Designing a nanobody against a Sphingobacterium response regulator

How can a binder cover a greasy helical surface while also satisfying the acidic side chains around it? This site on a Sphingobacterium response regulator mixes methionines and other nonpolar residues with glutamates, which are costly to bury without polar partners.

Target sequence: MKKRILIIDDKPAIGQLISIYLGNDYETHTVLSAVSAMEWLHNKNTVDLIISDYSMPEMNGFEFLMLLKGNELFKHIPIIFLSGEDSTATRIKLLENGADDFILKPFNPMELRLRINKALK

Starting nanobody sequence: QVQLVESGGGLVQAEGSLRLSCLVSGDLGSNDILGWYRQAPGKQREFVARISGDGSTYYADSVRGRFTISKDNSKKTLYLQMGSLQPEDTAVYYCRLISIGLYWGQGTQVTVSS

Modelled complex:
């Protein structure tokens, strides 16, 4: 069975682009907010990896990370952040608190695929 | 188990003020997020404001500058101070907790007359 990837980005075009790029090898589901992601996960949906934007209006990526890692049901799901912000402090903060990777936007689709494969191992 | 109980709703004249409260029964985690949502008749429920565990706040554009979200951790109470109220603010207002679980309150009606 294909691995399942949850994609979180408040810009629908970004989520759609990632989903199209990955759709041959992965099952993808896209939501527009971290709150919607939490609702989807609590609705007994399973995923093997999360790809999340950082800057989101109702709940930012760090807030989402801390809720995810504090939940026994979800803390083992690997998570990769995509961000337009080139901040070493933000990258360190996310990685220190359990994020598996951090990728700057704009991203190379081949690089994204390689980092997904690494996080899934 | 967590329960959320809103209070403070009612009828108010345009340009008036109202303060909503939400009492949280149960434990609040340090990373929990509390927020307010509202639903006007015939419309979808929409985000109003949220306050994070570290006290940071975020507001919907439609209420920024008029509404203030706050909390009192010792009283386990979330507040929404609503100022400069207009008829389009008429809605049922819901308290929400986002923690390891997801919880809604029952809602409190706010009606702003012209």

All structures and binding effects described here come from calculation, and none is an experimental measurement. Numbering runs sequentially along each chain, without an antibody scheme. Every substitution is in the nanobody, and each step is compared with the template, the best design so far.

Step 1. What does N31F+R50N+I98L do to the starting design? In CDR1, N31 lies against target M66. In CDR2, R50 forms a salt bridge with target E63 and a hydrogen bond to the E58 backbone. In CDR3, I98 rests on target V35 and M59. Prediction: Computed binding goes down sharply, and no reliable pose emerges. Losing the arginine's charge is a plausible cause, but the three substitutions cannot be separated here.

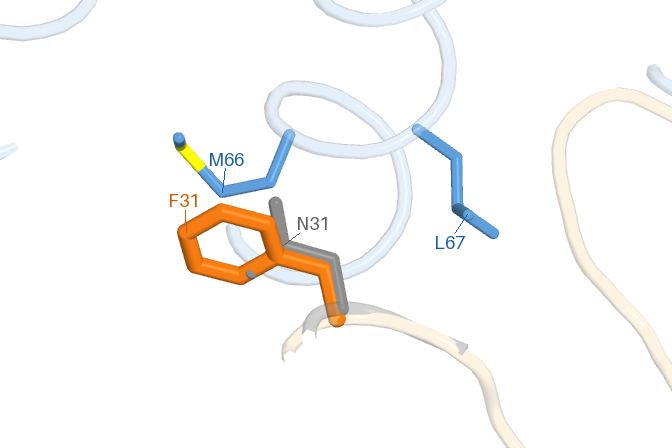
N31F near target M66 and L67, overlaid on the template's pose, with the old side chain gray, the new one orange and target residues blue. These views use one predicted model apiece and draw its polar contacts as dashes; a bond that most other predictions lack is treated as absent in the text.

Step 2. How does S99T fare? S99, in CDR3, only grazes target M38 and L67. Prediction: The variant ranks worse, and its placement is uncertain. Threonine keeps the hydroxyl but adds a methyl branch, which may crowd the site or strain the loop.

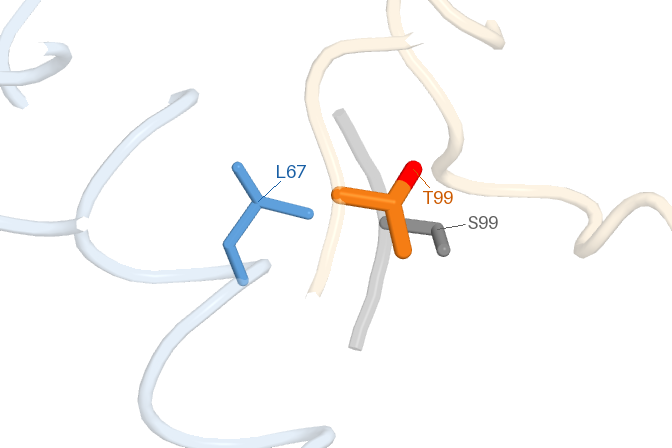
S99T beside target L67.

Step 3. What follows from I33E+R96K+I100L? I33, in CDR1, contacts target M59 and E63. In CDR3, R96 pairs with target E39, while I100 leans on target N71 and makes backbone hydrogen bonds to H42 and N71. Prediction: The modelled interaction gets much weaker, with no dependable pose. A glutamate at 33 could be repelled by target E63, although the other two substitutions may also contribute.

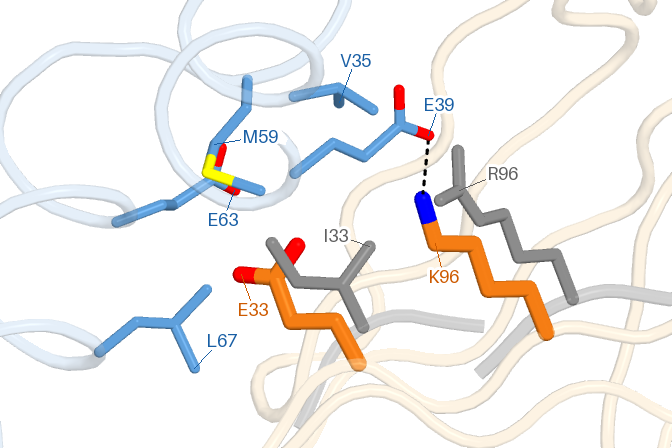
I33E and R96K with target V35, E39, M59, E63 and L67.

Step 4. What is the effect of R50N+S56D+R96T? R50 and R96 form salt bridges with target E63 and E39 respectively, and S56, in CDR2, brushes target E63. Prediction: The combination is strongly disfavored by the calculation, which cannot settle on a pose. Removing two positive charges and adding a negative one probably suits this acidic surface poorly.

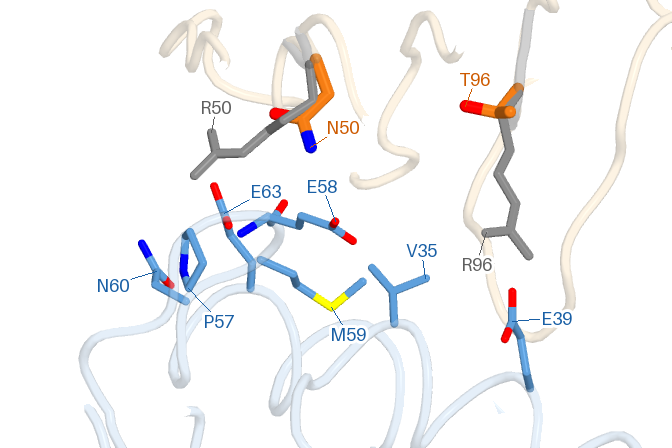
R50N and R96T overlaid on the template's pose, with target V35, E39, E63 and the stretch from P57 to N60.

Step 5. What does R50Y do by itself? The arginine engages both the target's E63 side chain and its E58 backbone. Prediction: This substitution is predicted to destabilize the complex greatly, and no convincing pose remains. Tyrosine can donate a hydrogen bond but, like asparagine, has no charge. All three variants lacking R50 fare badly, suggesting that its charge and reach matter.

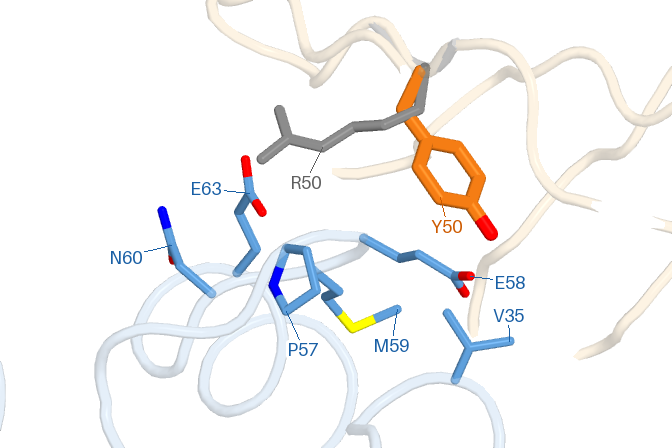
R50Y overlaid on the template's pose, with target V35, E63 and the stretch from P57 to N60.

Step 6. How does I98L behave alone? I98 sits on the nonpolar side chains of target V35 and M59. Prediction: Computed binding goes up, and I98L enters the template. L98 contacts target M59, while its neighbors rearrange. Binder Y58 gains a hydrogen bond to target N60, and R96 trades target E39 for E58. I100 reaches target F74 but loses its backbone bond to H42, and framework F47 leaves target E58. Moving the side-chain branch outward may let the loop settle more comfortably.

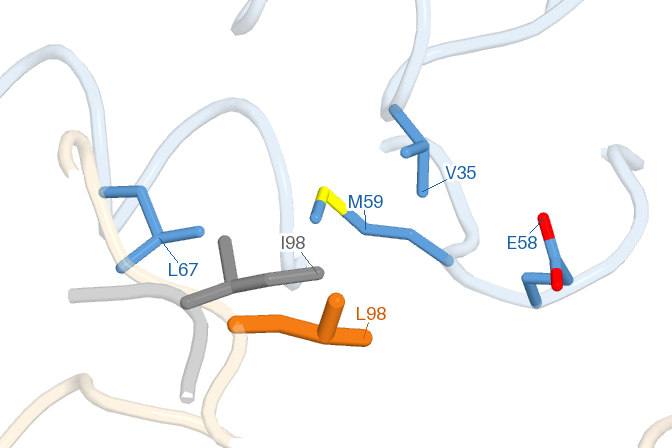
I98L with target V35, E58, M59 and L67.

Step 7. Where does N31F+S52N+I100T lead? N31 contacts target M66 and hydrogen-bonds to its backbone. S52, in CDR2, touches and hydrogen-bonds to target E63. I100 lies against target M38, N71 and F74. Prediction: The variant ranks far worse. With three contacts altered at once and no trustworthy pose to inspect, the cause stays open.

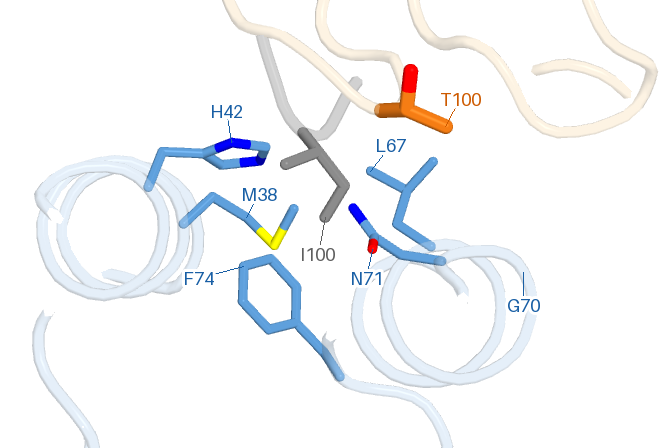
I100T with target M38, H42, L67, G70, N71 and F74.

Step 8. What does N31F contribute on its own? The asparagine meets target M66 through both close contact and a hydrogen bond. Prediction: Computed binding is essentially unchanged, so the template keeps N31. The phenyl ring covers target F62 and M66, and binder R96 regains target E39. However, the bond to M66 is gone, as are the R50 salt bridge to target E63 and the Y58 bond to target N60. Gains and losses seem to cancel.

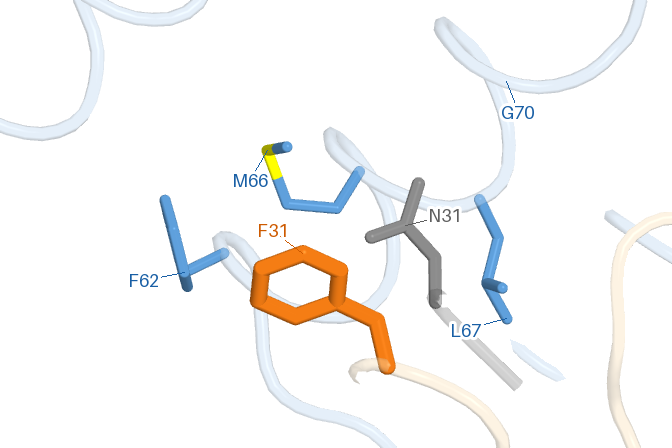
N31F with target F62, M66, L67 and G70.

Step 9. And S52N on its own? The small serine sits against target E63 and donates a hydrogen bond to it. Prediction: The modelled interaction gets far weaker. N52 still bonds to E63, and binder I100 gains contacts with target L41 and H42. Yet I33 leaves target M59, R50 stops resting on target E58, and Y58 loses target N60. The longer amide may push this side of the interface out of register, which could also account for step 7.

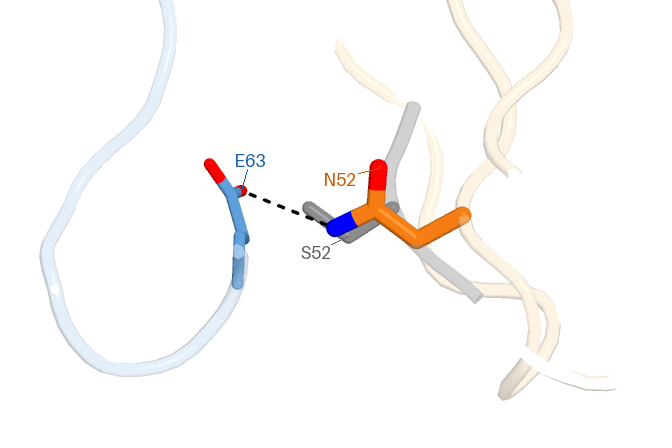
S52N beside target E63.

Step 10. What happens with Y58N? The binder's Y58, in CDR2, hydrogen-bonds to target N60. Prediction: Computed binding goes down. N58 makes no lasting contact with the target, probably because it is too short to span the gap that tyrosine bridges in this pose.

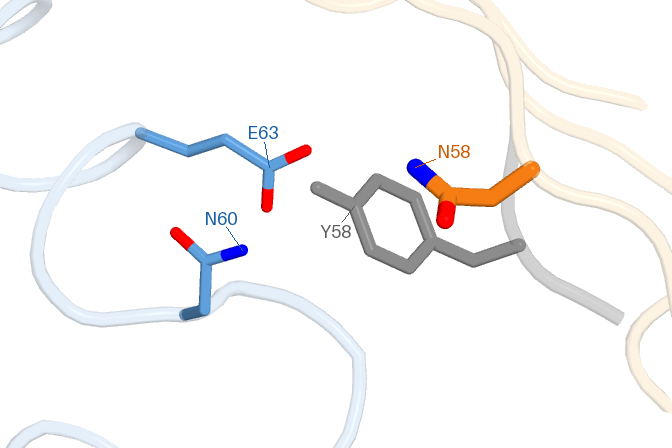
Y58N with target N60 and E63.

Step 11. How does N31F+D54S+I100T compare? N31 bonds to target M66, D54 in CDR2 skims target F62 and K93, and I100 contacts target M38, N71 and F74. Prediction: The trio is favored by the calculation and joins I98L in the template. The pose shifts. F31 spreads over target F62, E63 and M66, while S54 has no regular partner. T100 nestles against target L67, G70 and N71, with a backbone hydrogen bond to N71. Binder R50 now contacts target V35 and forms a salt bridge with E58, whose backbone bonds to binder Y58 instead of R50. The gain may come from this reseating, and no single substitution can claim it.

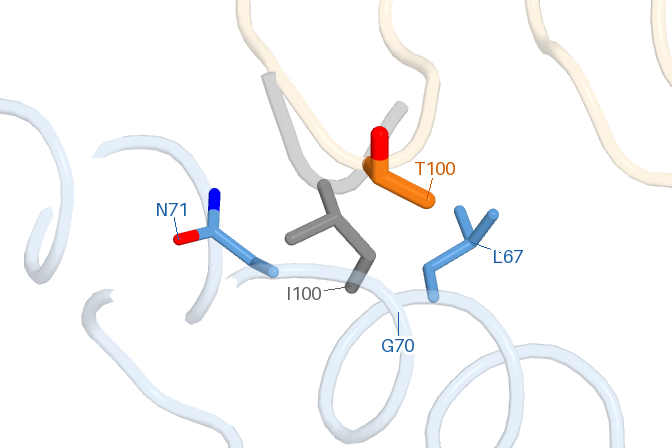
I100T with target L67, G70 and N71, the old binder overlaid on the new pose.

Step 12. What comes of L102T? L102, in CDR3, rests on target H42. Prediction: The variant is heavily disfavored. T102 still touches H42 and I33 picks up target V35, but L98 loses V35 and binder Y58 loses its bond to the target's E58 backbone. A shorter, more polar side chain probably supports the histidine contact less well, letting other contacts slip.

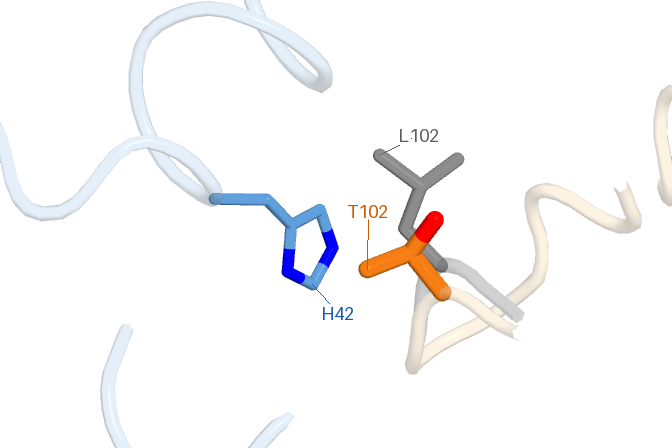
L102T beside target H42.

Step 13. What does T100R bring? T100 fits against target L67, G70 and N71 and bonds to N71 through its backbone. Prediction: The modelled interaction gets weaker. R100 keeps the backbone bond and the contacts with L67 and G70, but no longer lies against N71. It gains no salt bridge, so its long, charged side chain may be a poor match for this uncharged patch.

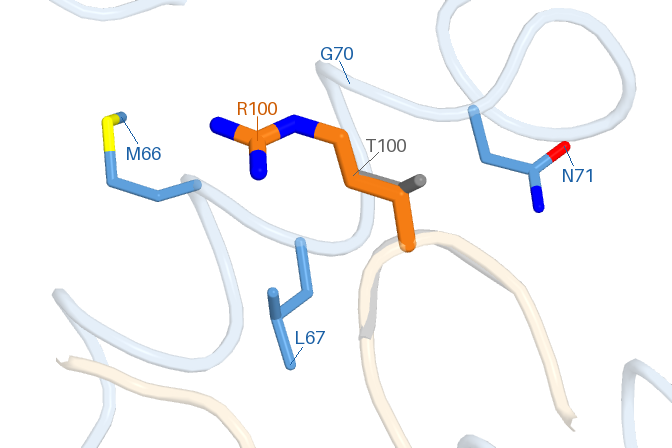
T100R with target M66, L67, G70 and N71.

Step 14. What does the reversion F31N do? F31 currently covers target F62, E63 and M66. Prediction: Computed binding drops steeply. N31 touches only M66, and the pose moves again. Binder R50 gives up target V35 and the E58 salt bridge, returning to the E58 backbone, and binder Y58 loses its bond there. The ring that made no difference in step 8 thus matters alongside S54 and T100, apparently by holding the shifted pose.

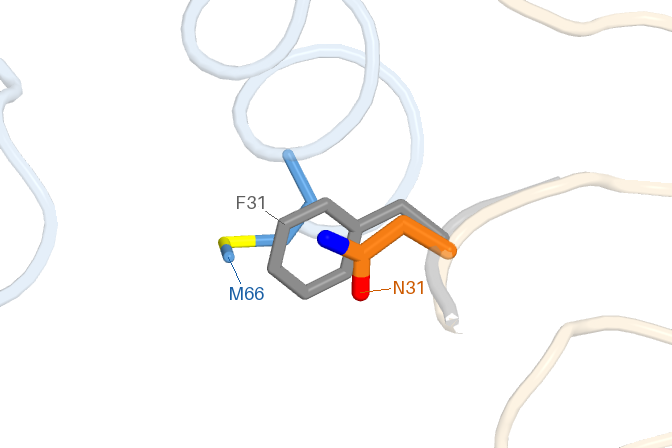
F31N near target M66, the old binder overlaid on the new pose.

Step 15. How does S99W fare? The serine makes only glancing contact with target M38 and L67. Prediction: Tryptophan is predicted to destabilize the complex severely, and the binder cannot be placed with confidence. Both larger residues tried here rank worse, which suggests that serine's light contact conceals a tight space.

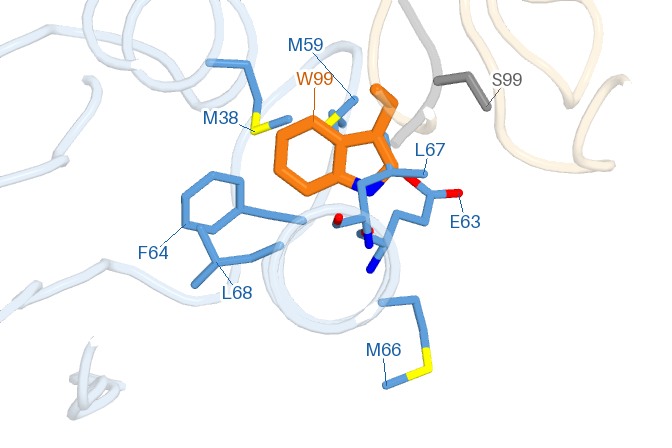
S99W overlaid on the template's pose, with target M38, M59, E63, F64, M66, L67 and L68.

Step 16. What does Y58N do in the present template? The binder's Y58 now lies against target E58 and hydrogen-bonds to its backbone. Prediction: The variant ranks better and becomes the template. N58 both contacts and hydrogen-bonds to target E58. Unlike in step 10, the shifted pose appears to put a partner within reach of the short amide.

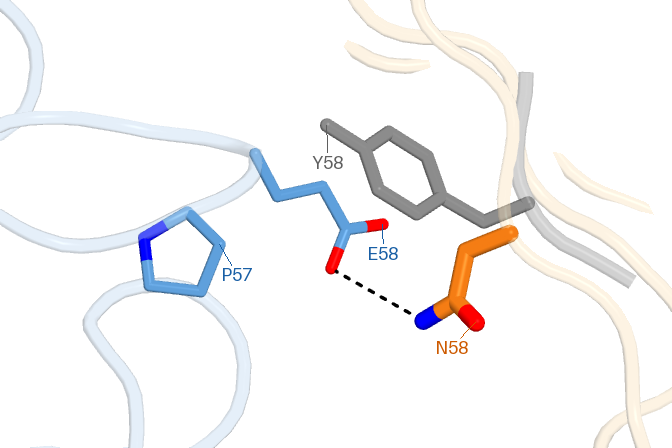
Y58N with target P57 and E58.

The best design overall is N31F+D54S+Y58N+I98L+I100T. Its computed binding is far better than that of the start, and its interface is modelled with confidence.

Final nanobody sequence: QVQLVESGGGLVQAEGSLRLSCLVSGDLGSFDILGWYRQAPGKQREFVARISGSGSTNYADSVRGRFTISKDNSKKTLYLQMGSLQPEDTAVYYCRLLSTGLYWGQGTQVTVSS

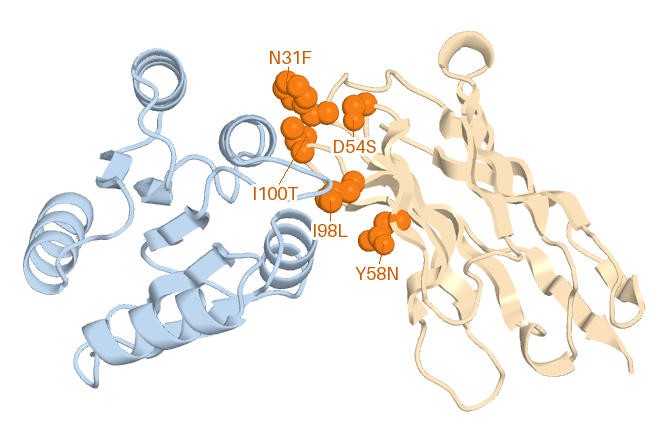
The final complex, with the target pale blue, the binder pale orange and the side chains that differ from the start shown as orange spheres.

What does this target want from a binder? The predictions favor nonpolar cover for its helices: an aromatic ring at 31 over target F62 and M66, leucine at 98 on target V35 and M38, and leucine at 102 on target H42. I33 adds contact with target M59, and a compact T100 fits the target's L67, G70 and N71, though neither residue's own contribution is isolated.

For the acidic rim, the predictions favor positive charges and hydrogen-bond donors. R50 and N58 engage target E58, while R96 and framework Y37 engage target E39. The evidence for R50 is firmer, since R96 is only changed in combinations.

The calculations argue against enlarging S52 or S99, removing the charge at 50, putting arginine at 100 or shortening L102 to threonine. Added acids near target E63 are also suspect, although they appear only alongside other substitutions. The preferences at binder positions 31 and 58 depend on the pose, so F31 and N58 are favored in the company of S54 and T100.